The target was the ribosomal protein S18 acetylase RimI from Haladaptatus.

Target sequence: MGDIEIRPACVSDVPDIRRVARRSWFDSYADFLSTTVIEAELSTWYTPDAVETAVTDPTRPYFVAVDGDIVVGYSKGVADTPVADLSTLYVSPDCQHGGVGTRLLEIVSDELESRGATTLELTVFAENDGAIGFYEARGFERVGEQISELEAGSAPEYVYRTELDP

Starting nanobody, numbered sequentially along the chain: QVQLQESGGGLVQAGGSLRLSCAASGNRFSSYAMGWYRQAPGKEREFVAGINFSSTNYADSVKGRFTISRDNAKNTVYLQMNSLKPEDTAVYYCAALYFQTMSTYWGQGTQVTVSS

This is the structural model for those sequences.
């Protein structure tokens, strides 16, 4: 805990963010998506230009967790009001420090609240018990369901929401 | 969830132009990356163009001819297709990508036919 820094992302973080994002997608989604699909989505949507654009976009609060000089996690919001979105949150499984996910959630939530959001929403796969447990423990409630059409077939998803406190 | 409806397809002569539109309904359009895919008869669906925030990406076969854009105020994504070729004949699908789940949500498709 004491040697992890949580700070706004900057352009020099882009290579590390892309490396962590790739790791995150394989770690979280390999049971739902083939390697070929994950690689295709990364090369289409997570280009250096796309990540740099996201890091510099003032409407997309973007934070990194850094251990020494190594990015070990990130969080990103979409600063819509009154309902903001938590569009990504990931901590590398190699990170040996507890509580980094909570700290990344707190800093992005505080920033979204400071910009006028009163609620925060996100979507998770219904089968992602770890993510569900993490968000429910932190006050998120299920407010909806939807179906994702994936290569392996239909996958149910839950929409979660929490109130942001000033 | 987001629901997508394409429009603007049709029959066009080679060298001509079409503009496809994709209207989105549902929650928080600005949270999605948006894209266009196409599927010709007997072929796999293939990526055409995508827009993530303001960053765009194109398949090599359409670079310089097609332009993707989005209007978050209107919940709409567009594909401007210029210098069309018979090889561009396909059903074009609008897609929304939500990165938290890697989920892709598809429209019903619109036919584009380019005659020689």
């Amino acid at each position: 805990m004491g040697d992890i820094e949580i700070r706004p992302a900057c352009v020099s973080d882009v290579p590390d963010i892309r490396r962590v994002a790739r790791r995150s997608w394989f770690d979280s989604y390999a049971d739902f998506l083939s390697t070929t699909v994950i690689e295709a989505e990364l090369s289409t949507w997570y280009t250096p230009d796309a990540v740099e654009t996201a890091v510099t976009d003032p409407t997309r609060p973007y934070f990194v967790a850094v251990d020494g000089d190594i990015v070990v996690g990130y969080s990103k919001g979409v600063a819509d009001t009154p309902v903001a979105d938590l569009s990504t949150l990931y901590v590398s499984p190699d990170c040996q420090h507890g509580g980094v996910g909570t700290r990344l959630l707190e800093i992005v939530s505080d920033e979204l609240e400071s910009r006028g959001a009163t609620t925060l929403e996100l979507t998770v796969f219904a089968e992602n018990d770890g993510a569900i447990g993490f968000y429910e423990a932190r006050g998120f409630e299920r407010v909806g369901e939807q179906i994702s059409e994936l290569e392996a077939g239909s996958a149910p998803e839950y929409v979660y929401r929490t109130e942001l406190d000033p | 969830q987001v629901q997508l409806q394409e429009s603007g397809g049709g029959l066009v002569q080679a060298g001509g132009s079409l503009r496809l539109s994709c209207a989105a309904s549902g929650n928080r359009f600005s949270s999605y990356a948006m894209g266009w895919y196409r599927q010709a008869p007997g072929k796999e669906r293939e990526f055409v163009a995508g827009i993530n925030f303001s960053s765009t990406n194109y398949a090599d076969s359409v670079k310089g001819r097609f332009t993707i854009s989005r209007d978050n105020a209107k919940n709409t994504v567009y594909l401007q297709m210029n210098s069309l070729k018979p090889e561009d004949t396909a059903v074009y699908y609008c897609a929304a990508l939500y990165f938290q789940t890697m989920s892709t949500y598809w429209g019903q498709g619109t036919q584009v036919t380019v005659s020689s």

All structures and binding effects described here were computed, and it would take experiments to confirm them.

The first round made the edits F99K, S103T and Y105S in the binder's CDR3, and the modelled interaction got much weaker. F99 had rested against the target's aromatic W25, W45 and Y46, while S103 and Y105 had both hydrogen-bonded to target E157. The variant could not be placed reliably. A charged lysine among aromatic rings was a plausible cause, though no edit was tested alone.

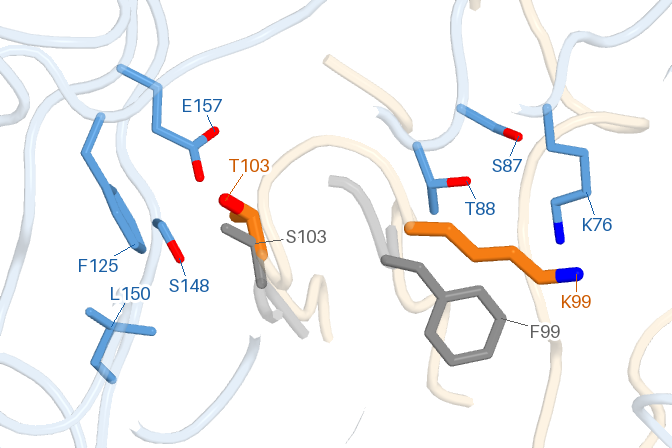
F99K and S103T overlaid on the earlier pose, with old side chains gray, new ones orange and target residues, including T88, S148 and E157, blue. Each close-up shows one of several predicted models, with close polar atoms joined by dashes; the description keeps to bonds found in a majority of the models.

Round two, again from the starting design, combined F53M, Y98D and M102I and was predicted to impair binding severely. On the target, F53 had touched A54, R60 and K76, Y98 had hydrogen-bonded to D85, and M102 had nestled among W25, Y29, L33, I38 and E41. No dependable pose emerged, so repulsion between the new aspartate and target D85 remained only a possibility.

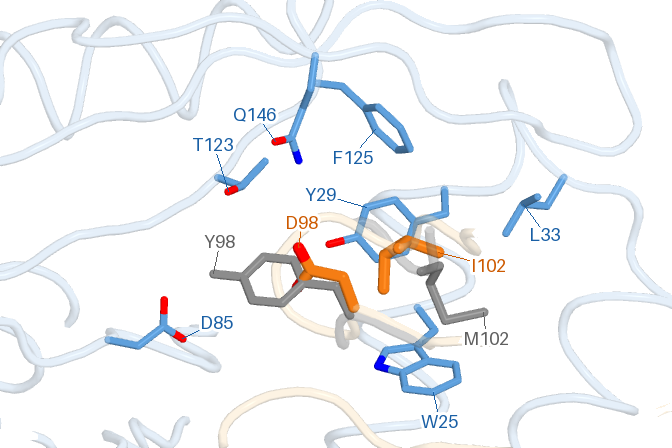
M102I and Y98D on the earlier pose, with target W25, Y29, L33 and D85.

With G35F, S55W and F99L in round three, predicted affinity was far lower. G35 had only grazed target W45, S55 had hydrogen-bonded to the backbone of target A50, and F99 had occupied the aromatic patch. The new contacts were uncertain, but two bulky rings may have crowded their sites, and leucine may have filled the patch less well.

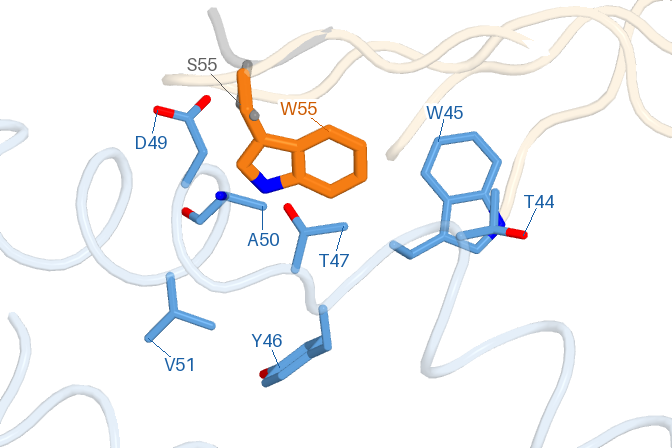
S55W on the earlier pose, beside target T47, D49 and A50.

Round four tried N52S, Q100P and S103T, and the predicted effect was negative. Serine lost the hydrogen bond from N52 to the target's W45 backbone. Proline kept a backbone bond to target Y29 but, lacking glutamine's amide, lost those to target T88 and Y135. Threonine preserved the bonds to target S148 and E157, which pointed toward the other two edits.

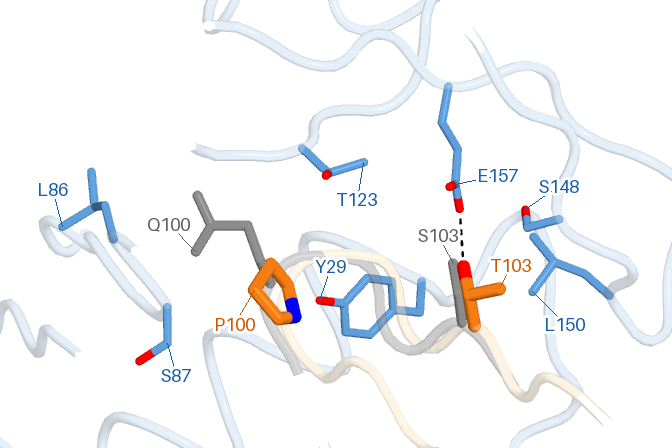
Q100P and S103T with target Y29, S87, S148 and E157.

Round five's single edit, S55I in CDR2, was predicted to be damaging. Isoleucine lay against target D49 and T53 but gave up serine's hydrogen bond to the target's A50 backbone. A small hydroxyl group apparently suited this polar helix surface better than a branched hydrocarbon.

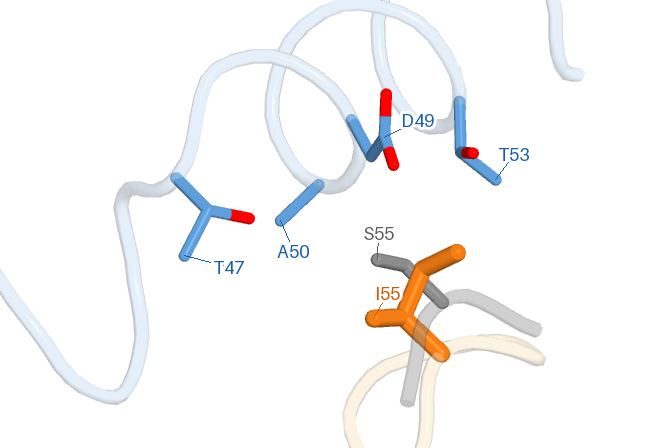
S55I beside target D49, A50 and T53.

In round six, S30T, I51K and S55K made the modelled interaction far weaker. S30 had hydrogen-bonded to target R60 and D80, I51 had scarcely reached target W45, and S55 had held the target's A50 backbone. Losing that last bond may have contributed, but without a trustworthy pose the effects could not be separated.

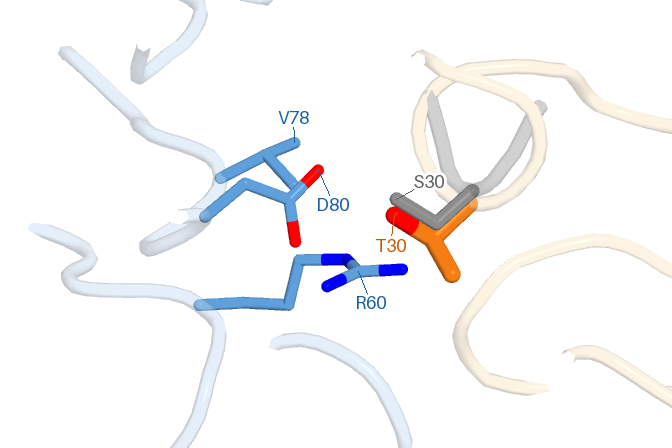
S30T on the earlier pose, near target R60, V78 and D80.

Round seven paired L97D with T101I, and predicted affinity fell sharply. L97 had leaned on target W45, while T101 had touched target V124 and F125 and hydrogen-bonded to E157. The variant's position was unresolved. Burying a carboxylate against tryptophan and removing threonine's hydroxyl could each have been costly.

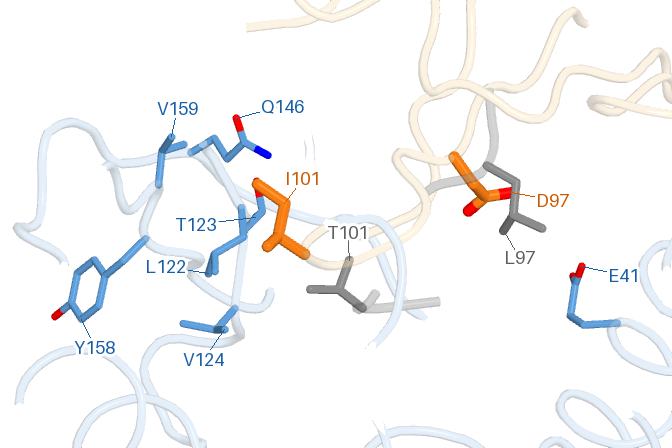
T101I and L97D on the earlier pose, with target E41, T123 and V124.

For A33Y and M102F, in round eight, the predicted effect was negative. Tyrosine still touched target W45, and phenylalanine met the same target residues as methionine, including W25, Y29 and L33. However, binder Q100 lost its hydrogen bond to the target's T88 backbone, suggesting that the added bulk had nudged CDR3.

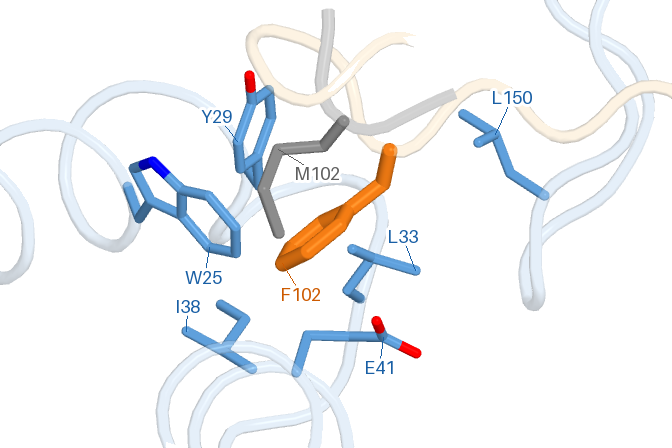
M102F among target W25, Y29, L33, I38 and E41.

Round nine introduced M34K, N57F and T104Y, which were predicted to be tolerated, with no clear gain. Position 34 stayed at the fringe. Y104 formed hydrogen bonds to target E41 and the E149 backbone, while F57 traded a bond to the target's T44 backbone for packing against W45 and A50. Binder N52 also lost its bond to target W45. Gains and losses may have cancelled, and the edits were not kept.

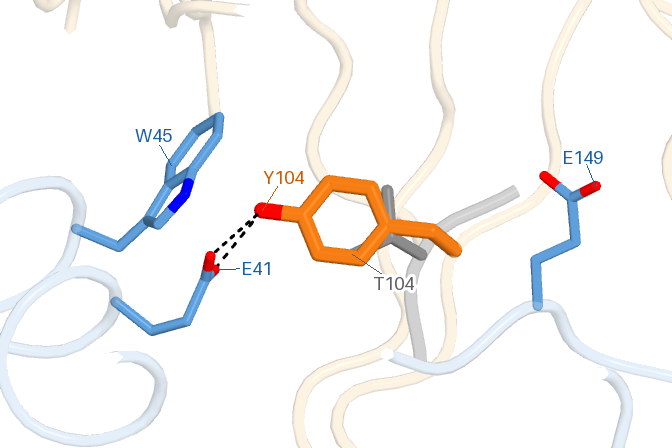
T104Y with target E41, W45 and E149.

R28K and S55E followed in round ten and were predicted to be very damaging. R28, in CDR1, had formed salt bridges with target D85 and E121, and S55 had bonded to target A50. No reliable pose showed what replaced these contacts. Lysine kept the charge but perhaps could not span both acids as arginine had, and glutamate may have been repelled by target D49.

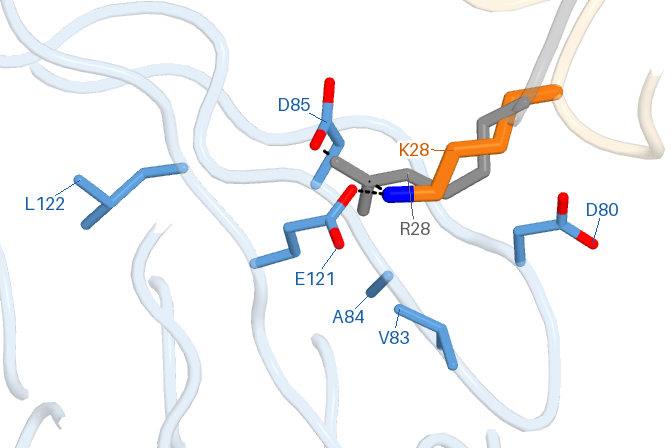
R28K near target A84, D85 and E121.

Round eleven tested N27Y alone, and predicted affinity was essentially unchanged. Asparagine had hardly reached target E121, whereas tyrosine settled against target V83. Elsewhere, binder N52 lost its bond to the target's W45 backbone, possibly offsetting the added packing. The starting nanobody remained the working design.

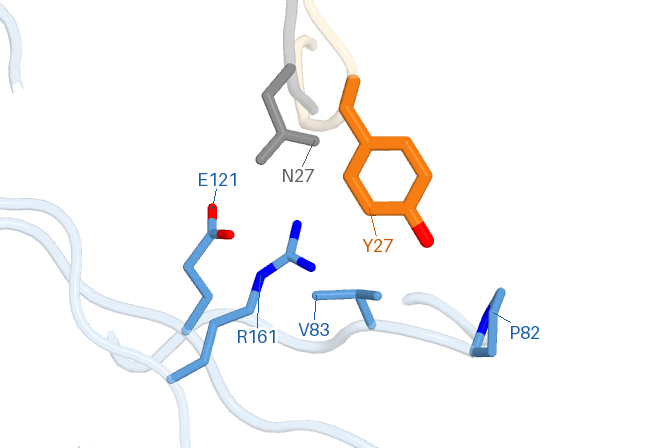
N27Y beside target P82, V83 and E121.

In round twelve, G50V and Y98L were predicted to impair binding greatly. G50 had sat at the edge of target W45, and Y98 had hydrogen-bonded to target D85 and the T123 backbone. Valine may have lacked room, and leucine's side chain could not form those bonds, but the complex was too uncertain to tell which mattered.

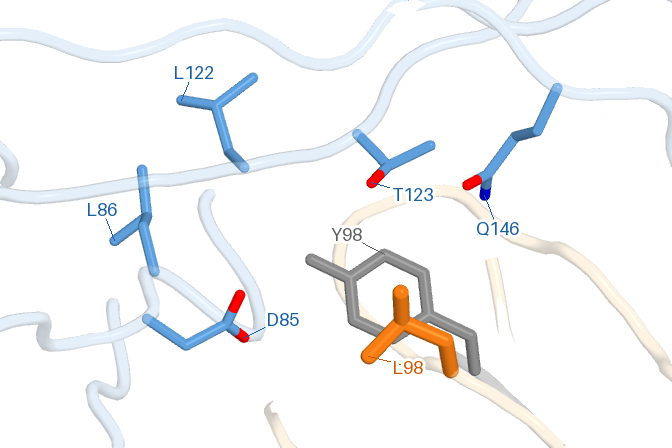
Y98L on the earlier pose, with target D85, L86 and T123.

Round thirteen made Y105R, and the predicted effect was neutral. Tyrosine's hydrogen bonds to target Q146 and E157 and its packing against S148 gave way to an arginine bond with the target's I147 backbone. This strand seemed to accept either long, polar side chain, and the working design kept its tyrosine.

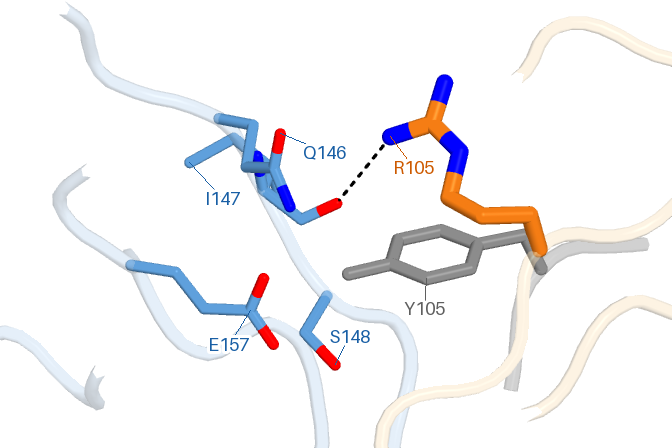
Y105R with target Q146, I147, S148 and E157.

With A33P and Y98H in round fourteen, the modelled interaction became much weaker. A33 had touched target W45, and Y98 had engaged target D85 and T123. The new arrangement could not be established. Proline might have distorted the end of CDR1, or the shorter histidine might have missed tyrosine's partners.

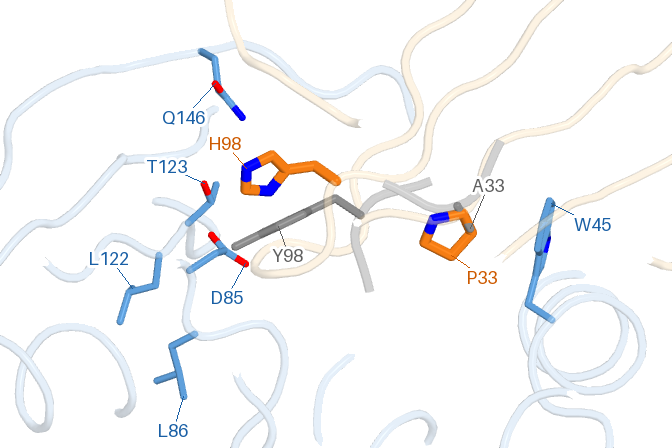
Y98H and A33P on the earlier pose, with target W45, D85 and T123.

Round fifteen tested I51D in CDR2, and the modelled interaction got stronger. Both residues only brushed target W45, so direct contacts did not explain the result. The neighboring binder residue N52 gained packing against that tryptophan, perhaps through a shift in the loop, although the same contact had appeared with the unfavorable S55I. I51D entered the working design.

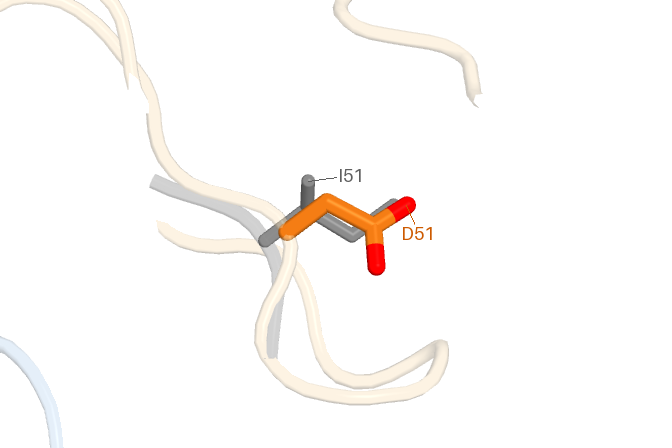
I51D, with no target residue close enough to be drawn.

Round sixteen added F53G and S54G, which were predicted to be advantageous. In the working design, F53 had packed against only target R60, and S54 had skimmed target T53. The glycines made little contact themselves, but binder S55 gained packing against target D49. A more flexible CDR2 may have let that serine settle onto the helix. Both edits were carried forward.

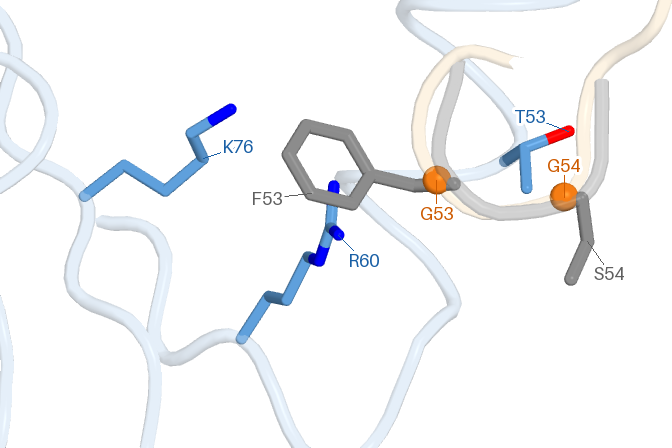
F53G and S54G near target T53, R60 and K76.

In round seventeen, Y98S, T101P and M102P were together predicted to improve binding. Serine gave up tyrosine's contacts with target D85, L86 and T123. P101 lost the hydrogen bond to target E157 but kept the packing on T123, V124 and F125 and added Y29. P102 still lay against target W25, Y29 and L33, and exchanged E41 for F125.

The binder residues between them adjusted too. F99 gained packing against target Y46 and a backbone hydrogen bond to Y90, while Q100 met target Y90 and lost its bonds to Y29 and T88 and its contact with S87. The prolines may have stiffened CDR3 in a shape suited to this largely nonpolar surface, although no single edit could be credited. All three were kept.

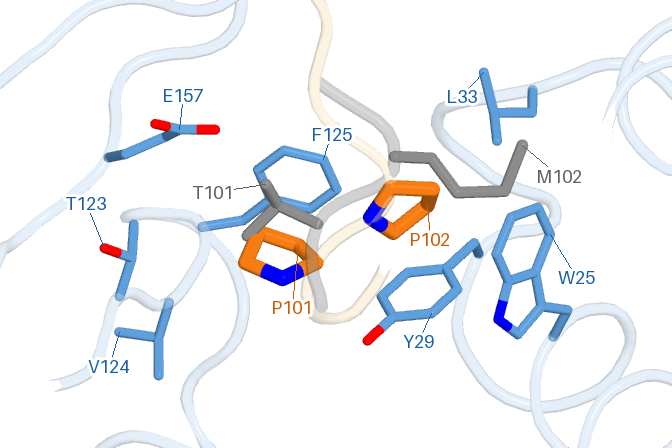
T101P and M102P among target W25, Y29, L33, V124 and F125.

The best design overall thus carried I51D, F53G, S54G, Y98S, T101P and M102P. Its predicted affinity was far higher than the starting nanobody's, and its interface was modelled with confidence.

Final sequence: QVQLQESGGGLVQAGGSLRLSCAASGNRFSSYAMGWYRQAPGKEREFVAGDNGGSTNYADSVKGRFTISRDNAKNTVYLQMNSLKPEDTAVYYCAALSFQPPSTYWGQGTQVTVSS

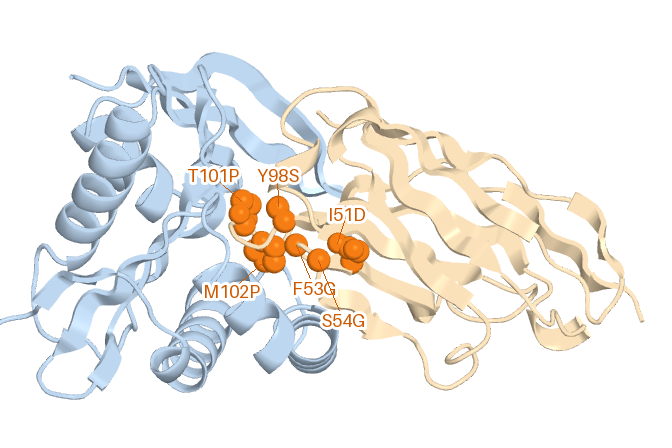
The whole final complex, with the target pale blue, the binder pale orange and the side chains that differ from the start as orange spheres.

Taken together, the predictions favored nonpolar side chains against the target's aromatic residues. Binder F99 met target W25, W45 and Y46, with binder A33, Y37, F47 and L97 also gathered around W45. Prolines at binder positions 101 and 102 covered the surface around target Y29 and F125.

Around that core, they favored well-placed polar groups. Binder R28 bridged target D85 and E121, the amides of binder N52 and Q100 reached the target's W45 backbone and Y135 respectively, and the small S55 bonded to target D49 and A50. Binder S103 and Y105 held target E157, though arginine was tolerated at 105. More contact at a position was not always preferred, since the best design had aspartate at 51, glycines at 53 and 54, and serine at 98, the last tested only alongside the prolines.

The clearest thing to avoid was replacing binder S55, which lowered predicted affinity both as isoleucine alone and in every combination tried. The predictions also disfavored charge at binder positions 97 and 99, the loss of the F99 ring, larger residues at 33, 35 and 50, and the replacement of R28, N52 or Q100, although those warnings all rested on edits made in groups.